# Reading a minibinder's interface with UPF0201 protein DRO66_00175

Target, from a Candidatus Bathyarchaeota archaeon: MRNIYVNDIQVVVEAEVNPTENLEKVKKAIINIFPTASIDVRLGGRKSLLVATTEGIHGLSEFYSSLRQERILAAARRVFRRGTQGNYITFYLNKQVAYAQHISFCNSFGESPLGPIQVKIRCDDPREVIDWLTKVISRNKKTR

Starting binder: SARETLREYYSNMSKKEQKKFRKYYKEAKKEKDRDKKEDLIEKIAELNQQGGDEALGAALEILQ

In silico complex, binder last:
């Protein structure tokens, strides 16, 4: 049985806010992709940290839609599979692309000196979550 | 059908990518390790942006 609804899904999204960045814009980058997330601002010395949390399938619904709009399911599946360790799926998103309401995967070092958005999905069965996130629904009569 | 989806996907790519498709497909058919097989399937689906998501679904159905 492959039922995504039995996974205990928790999503933690983190992004650093550098001194040269606008906090509200970094918040918007996160919320564009994870609109149901609650954001906690953790002030630091030189950098602040945004920690956004959401849960369940609902917490991933916009991300699910964005993956399909971008037509990147194969790349996403590879990223998710490679980012799986134990009960966690970890991957990174380009902060500026997310602000523009698009998805671009990047590595943890970052393709920008400003750093990435880090996403960690905690779940009981990562393979079921990955299959659901990258599932291709057979299209018979539906217009895109 | 899944096979028709892959035929259309194959026909819409360059000869260079078609050669890679044939290589990856042949390797994926023989591969027994699930993760290595999925790596090959994902490589197939990334050969052409046009139709790649549909090709992913079709290849997973046929090769897994």
């Amino acid at each position: 049985m492959r039922n995504i609804y039995v996974n205990d899904i928790q999503v933690v999204v983190e992004a650093e806010v550098n001194p040269t960045e606008n906090l509200e814009k970094v918040k918007k980058a996160i919320i564009n992709i994870f609109p149901t997330a609650s954001i906690d601002v953790r002030l630091g010395g030189r950098k602040s940290l945004l920690v956004a949390t959401t849960e369940g399938i609902h917490g991933l619904s916009e991300f699910y839609s964005s993956l399909r709009q971008e037509r990147i399911l194969a790349a996403a599946r590879r990223v998710f599979r490679r980012g799986t360790q134990g009960n966690y799926i970890t991957f990174y998103l380009n902060k500026q692309v997310a602000y523009a309401q698009h998805i671009s995967f990047c590595n943890s070092f970052g393709e920008s000196p400003l750093g990435p958005i880090q996403v960690k999905i905690r779940c009981d069965d990562p393979r079921e979550v990955i299959d659901w996130l990258t599932k291709v629904i057979s299209r018979n009569k539906k217009t895109r | 059908s899944a096979r028709e989806t892959l035929r259309e996907y194959y026909s819409n790519m360059s000869k260079k990518e078609q050669k890679k498709f044939r290589k990856y497909y042949k390797e994926a058919k023989k591969e027994k390790d699930r993760d290595k097989k999925e790596d090959l399937i994902e490589k197939i689906a990334e050969l052409n942006q046009q139709g790649g998501d549909e090709a992913l679904g079709a290849a997973l159905e046929i090769l897994q």

The site is largely helical and rich in arginine: R71, R77, R78, R81, R82 and R127, alongside nonpolar L73, A74, A75 and V136. Binder helices 3 and 4 face it. The binder has 64 residues, so every higher residue number belongs to the target.

All structures and outcomes here are computed from predicted interfaces, not measured. Each candidate modifies the incumbent, the best design so far, and is compared with it.

## Candidate 1

Problem: R34 lies against target R127, D35 pairs with R81 and R127, E54 pairs with R71, and G57 grazes V136. What does R34D + D35Q + E54L + G57W do?

Solution: Computed binding goes down sharply, with no reliable pose. Losing two acids that pair with arginines may contribute.

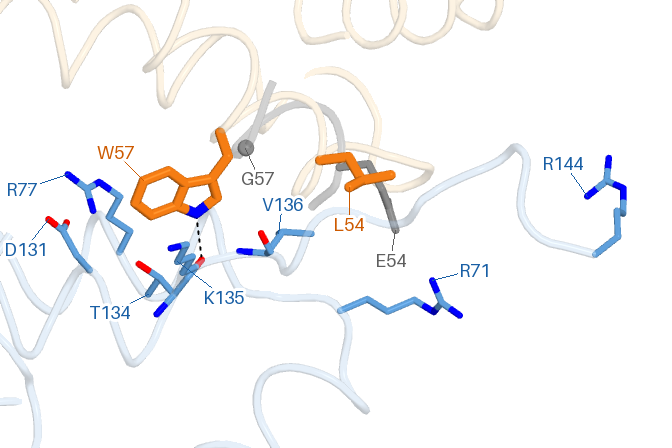
G57W and E54L near target R71 and V136, with old side chains gray, new ones orange and target residues blue. Each close-up shows one of several predicted models, with close polar atoms joined by dashes; some don't hold up in repeat predictions, and the text doesn't count them.

## Candidate 2

Problem: E42 forms salt bridges with R77 and R81, and E46 with R78; G51 and G57 skim the target. How does E42D + E46D + G51D + G57A fare?

Solution: Computed binding goes far down, and placement becomes uncertain. Aspartate keeps glutamate's charge but is one carbon shorter, so reach may matter.

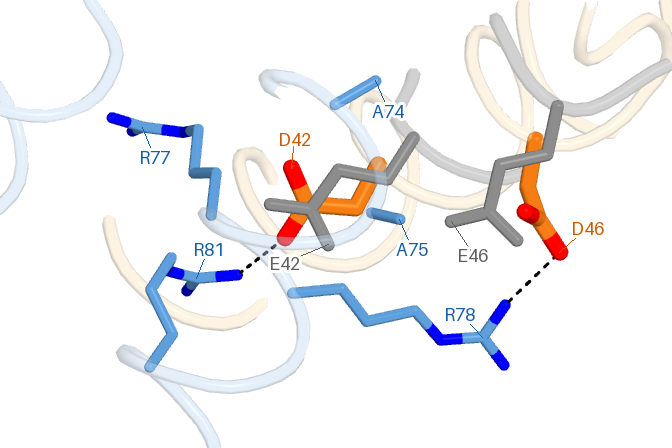
E42D and E46D beside target R77, R78 and R81.

## Candidate 3

Problem: E42 and E46 hold arginines, Q49 brushes E70 and R71, and L56 rests on L73, A74 and R77. What follows from E42D + E46T + Q49W + L56D?

Solution: Down goes computed binding, by a lot, leaving no trustworthy pose. A charge against nonpolar L73 and A74 is one plausible cost.

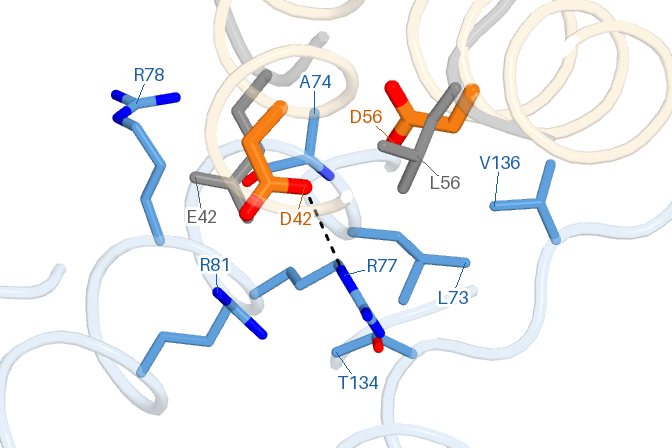
E42D and L56D with target L73, A74 and R77.

## Candidate 4

Problem: Y9 has no stable target contact, while E42, E46 and E54 all form salt bridges. What about Y9F + E42D + E46D + E54D?

Solution: Computed binding drops steeply and the pose is unresolved. Every charge is preserved, which suggests that charge alone is insufficient.

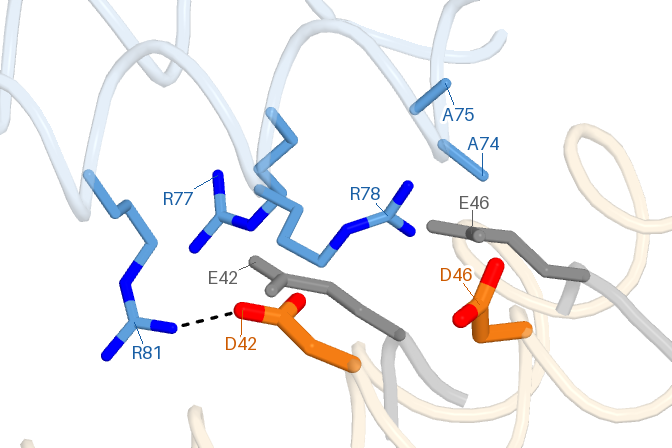
E42D and E46D near target A75, R78 and R81.

## Candidate 5

Problem: R34 neighbours R127, E42 bridges R77 and R81, and E54 pairs with R71. Which way does R34K + E42T + E54N go?

Solution: Computed binding goes well down, without a dependable pose. Neutral threonine and asparagine cannot form salt bridges, a likely handicap.

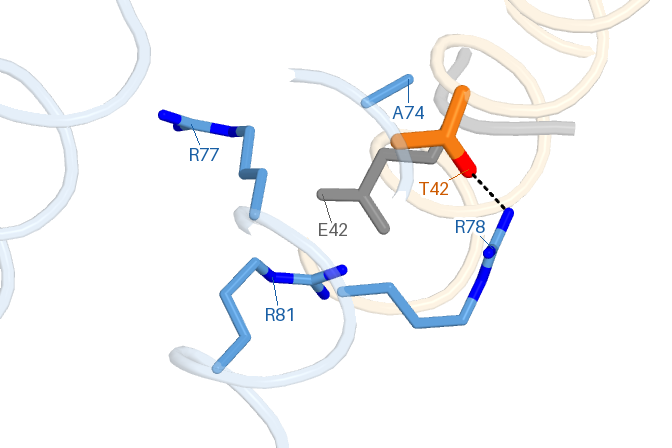
E42T facing target R77, R78 and R81.

## Candidate 6

Problem: E38 pairs with R77, R81 and R127, and L60 leans on R77; K43 and I62 make no lasting target contact. What does E38D + K43D + L60Y + I62D do?

Solution: Computed binding goes up, and this becomes the incumbent. D38 keeps only the R81 bridge, but D43 and the unchanged D39 gain bridges to R78. Y60 hydrogen-bonds to R77 and lies against it and V136, which L56 now also reaches. D62 stays out of contact. Better charge matching and fuller packing probably help, though no replacement is isolated.

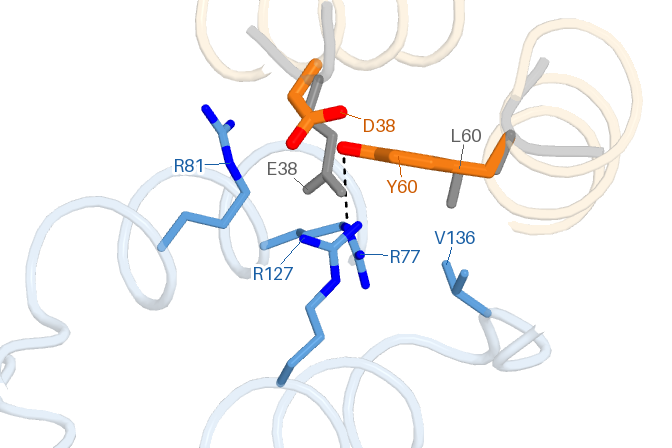
E38D and L60Y among target R77, R81, R127 and V136.

## Candidate 7

Problem: D38 pairs with R81, D39 with R78, R81 and R82, and E46 with R78; L56 sits against L73, A74, R77 and V136. How does D38E + D39E + E46A + L56F fare?

Solution: A large fall in computed binding leaves no reliable pose. Alanine gives up a salt bridge, and phenylalanine may crowd leucine's niche.

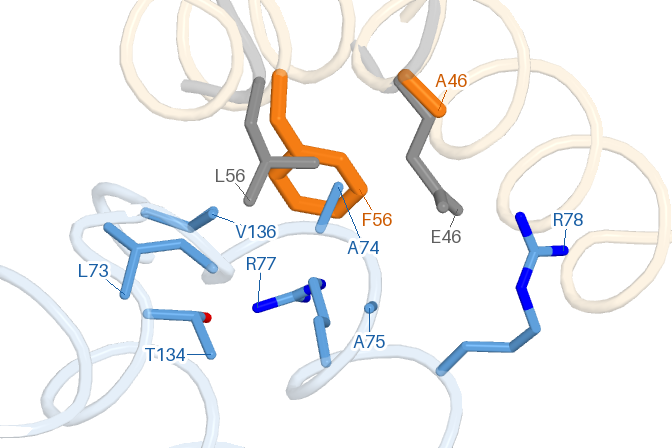
L56F and E46A, overlaid on the incumbent's pose, near target L73, A74 and R78.

## Candidate 8

Problem: D39 engages three arginines and D43 engages R78; A45 grazes A74, and Q49 grazes R71. What follows from D39Y + D43E + A45M + Q49R?

Solution: Computed binding goes down heavily, and docking is uncertain. Removing an acid and adding a base plausibly suits this positive surface poorly.

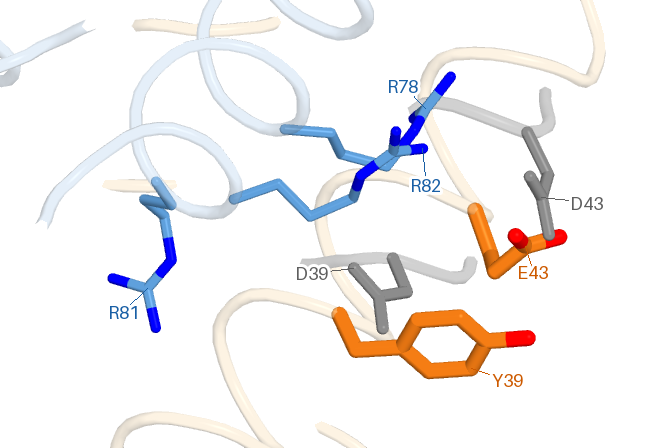
D39Y and D43E beside target R78, R81 and R82.

## Candidate 9

Problem: D35 holds R81 by a salt bridge and a backbone hydrogen bond, E42 pairs with R77, R78 and R81, and E54 with R71. What about D35E + E42W + E54W?

Solution: Computed binding plunges, with no convincing placement. Bulky, neutral tryptophans replace two paired acids, the likelier source of trouble.

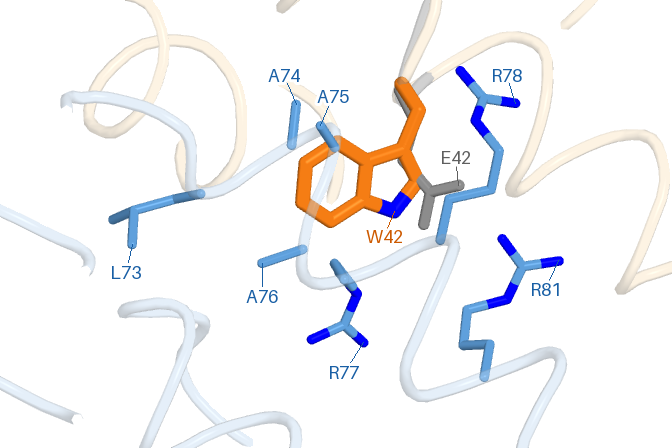
E42W, overlaid on the incumbent's pose, with target R77, R78 and R81.

## Candidate 10

Problem: D39 and E42 each bridge three arginines, Q49 skims R71, and L56 covers L73 and V136. Which way does D39W + E42Y + Q49D + L56E go?

Solution: The pose dissolves as computed binding goes far down. Net charge is unchanged, so where the acids sit seems to matter.

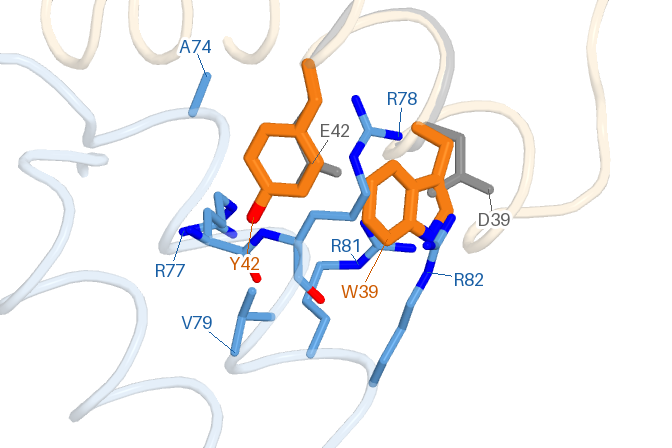
D39W and E42Y, overlaid on the incumbent's pose, near target R78, R81 and R82.

## Candidate 11

Problem: R34 sits near R127, E46 touches A74 and A75 while pairing with R78, and G52 has no steady contact. What does R34K + E46D + G52Q do?

Solution: Computed binding goes down markedly, with no secure pose. Shortening E46 may spoil its fit, although losing a glycine could also disturb helix 4.

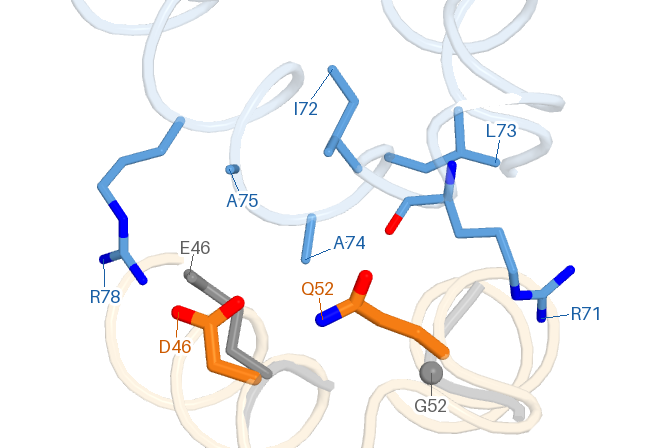
E46D and G52Q, overlaid on the incumbent's pose, beside target A74, A75 and R78.

## Candidate 12

Problem: D35 pairs with R81 and E46 with R78; D53 rests on R71 and L73 and hydrogen-bonds to L73's backbone. How does D35S + E46H + D53N fare?

Solution: Computed binding sinks a long way, and the pose is indeterminate. Three negative charges disappear, probably weakening attraction to the arginines.

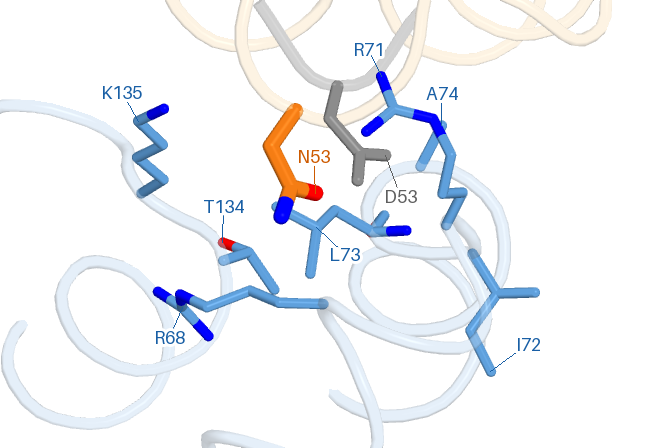
D53N, overlaid on the incumbent's pose, near target R71 and L73.

## Candidate 13

Problem: D35 and D39 share R81, D39 also reaches R78 and R82, and G57 brushes K135 and V136. What follows from D35Q + D39Q + G57Q?

Solution: Again computed binding goes far down, with no credible pose. Glutamine can hydrogen-bond, but that may not substitute for charge.

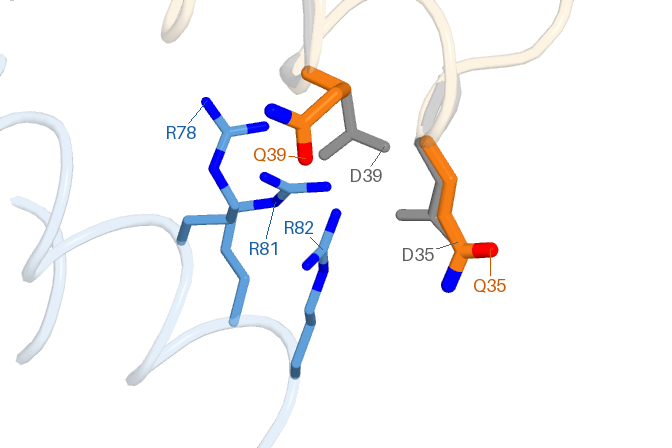
D39Q and D35Q, overlaid on the incumbent's pose, facing target R78, R81 and R82.

## Candidate 14

Problem: D35 holds R81, G51 grazes R71, and Q64 makes no lasting contact. What about D35E + G51K + Q64Y?

Solution: Computed binding goes up, giving a new incumbent. E35 keeps both the salt bridge and the backbone hydrogen bond to R81. K51 and Y64 make no steady contact, and E54 loses its R71 bridge, so the contacts do not explain the gain. Since D35E is tolerated here, the tryptophans look more responsible for candidate 9's result.

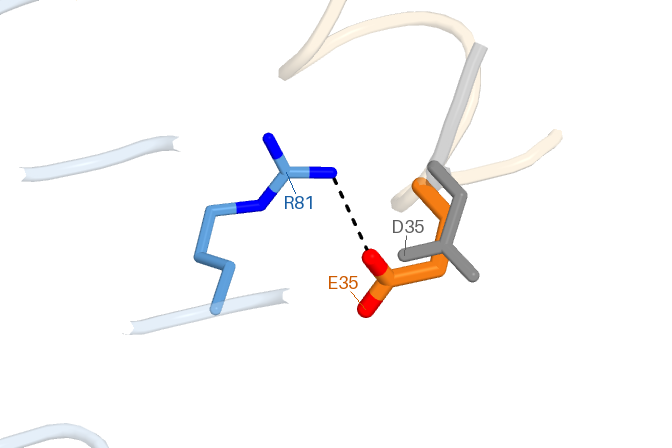
D35E beside target R81.

## Candidate 15

Problem: R34 is near R127, D39 and D43 share R78, and D53 bonds to L73's backbone. Which way does R34N + D39W + D43E + D53V go?

Solution: Computed binding goes down steeply, and no pose is trustworthy. Valine's side chain cannot hydrogen-bond, and tryptophan cannot supply D39's salt bridges; either may contribute.

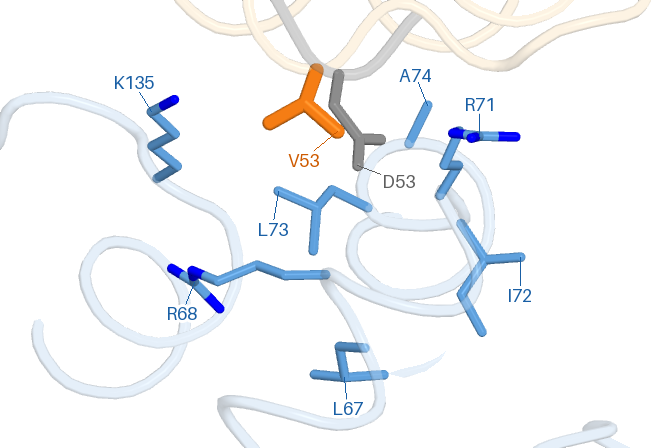
D53V, overlaid on the incumbent's pose, with target R71, L73 and A74.

## Candidate 16

Problem: R34 neighbours R127, D39 and E42 together pair with four arginines, and Q49 skims E70, R71 and I72. What does R34Y + D39F + E42Q + Q49V do?

Solution: Computed binding falls far, leaving placement unclear. Any relief of repulsion at R127 is probably outweighed by neutralizing two central acids.

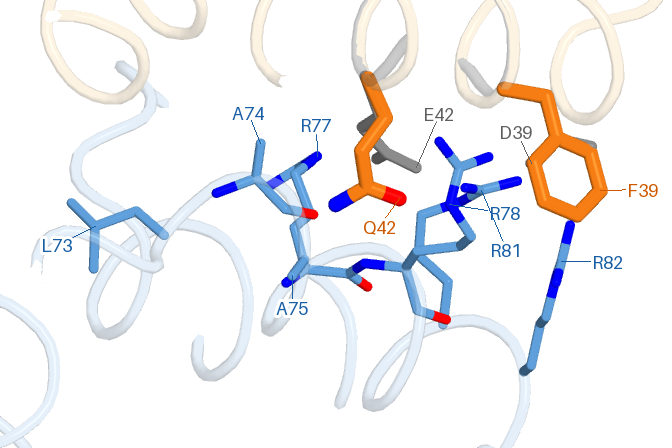
E42Q and D39F, overlaid on the incumbent's pose, among target R77, R78, R81 and R82.

## Candidate 17

Problem: D43 and E46 both pair with R78, while D53 lies against R71 and L73. How does D43E + E46I + D53G fare?

Solution: Without a dependable pose, computed binding goes down sharply. Isoleucine forfeits a salt bridge, and glycine removes D53's side chain, possibly loosening two anchors.

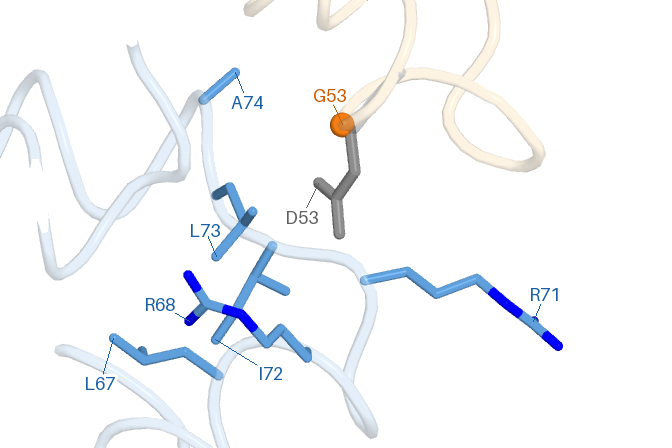
D53G, overlaid on the incumbent's pose, near target R71 and L73.

## Candidate 18

Problem: E42 bridges R77 and R81, Q49 brushes R71, and D53 bonds to L73's backbone. What follows from E42R + Q49D + D53L?

Solution: Computed binding goes far down, with no settled pose. An arginine among arginines likely meets repulsion, and leucine's side chain offers no hydrogen bond.

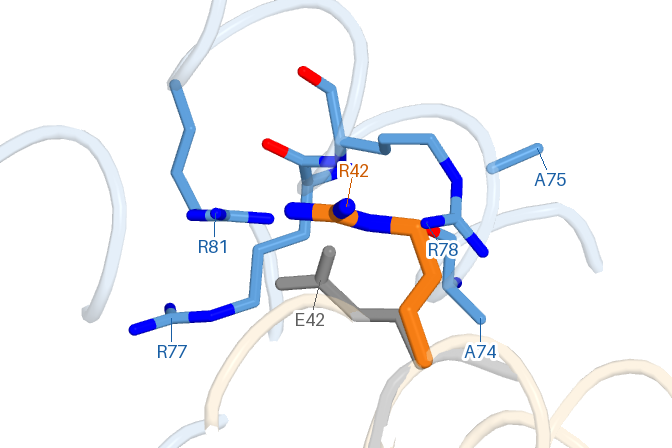
E42R, overlaid on the incumbent's pose, facing target R77, R78 and R81.

## What this target wants

The best design is candidate 14, which carries E38D + K43D + L60Y + I62D and then D35E + G51K + Q64Y. Its computed binding is far above the starting binder's, and its interface is confidently predicted.

Final binder: SARETLREYYSNMSKKEQKKFRKYYKEAKKEKDREKKDDLIEDIAELNQQKGDEALGAAYEDLY

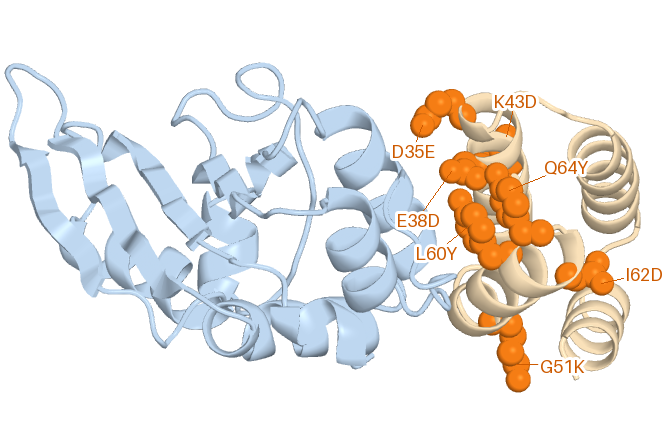
The final complex, with the target pale blue, the binder pale orange and side chains that differ from the start as orange spheres.

The predictions favor an acidic face on binder helix 3. E35 and D38 meet target R81, with D38 also reaching R127 in the final model. D39 spans R78, R81 and R82, E42 bridges R77 and R81, and D43 and E46 hold R78. Length appears to matter alongside charge: aspartate is favored at 39 and 43 and glutamate at 42 and 46, while 35 and 38 accommodate either.

On helix 4, they favor aspartate at 53 for the hydrogen bond to L73's backbone, leucine at 56 against L73, A74, R77 and V136, and tyrosine at 60 against R77 and V136. The salt bridge from E54 to R71 appears dispensable.

They disfavor neutralizing or reversing the central acids, placing a charge or a ring at 56, and enlarging G57. Because replacements always come in groups, these preferences are inferences from recurring patterns rather than isolated effects.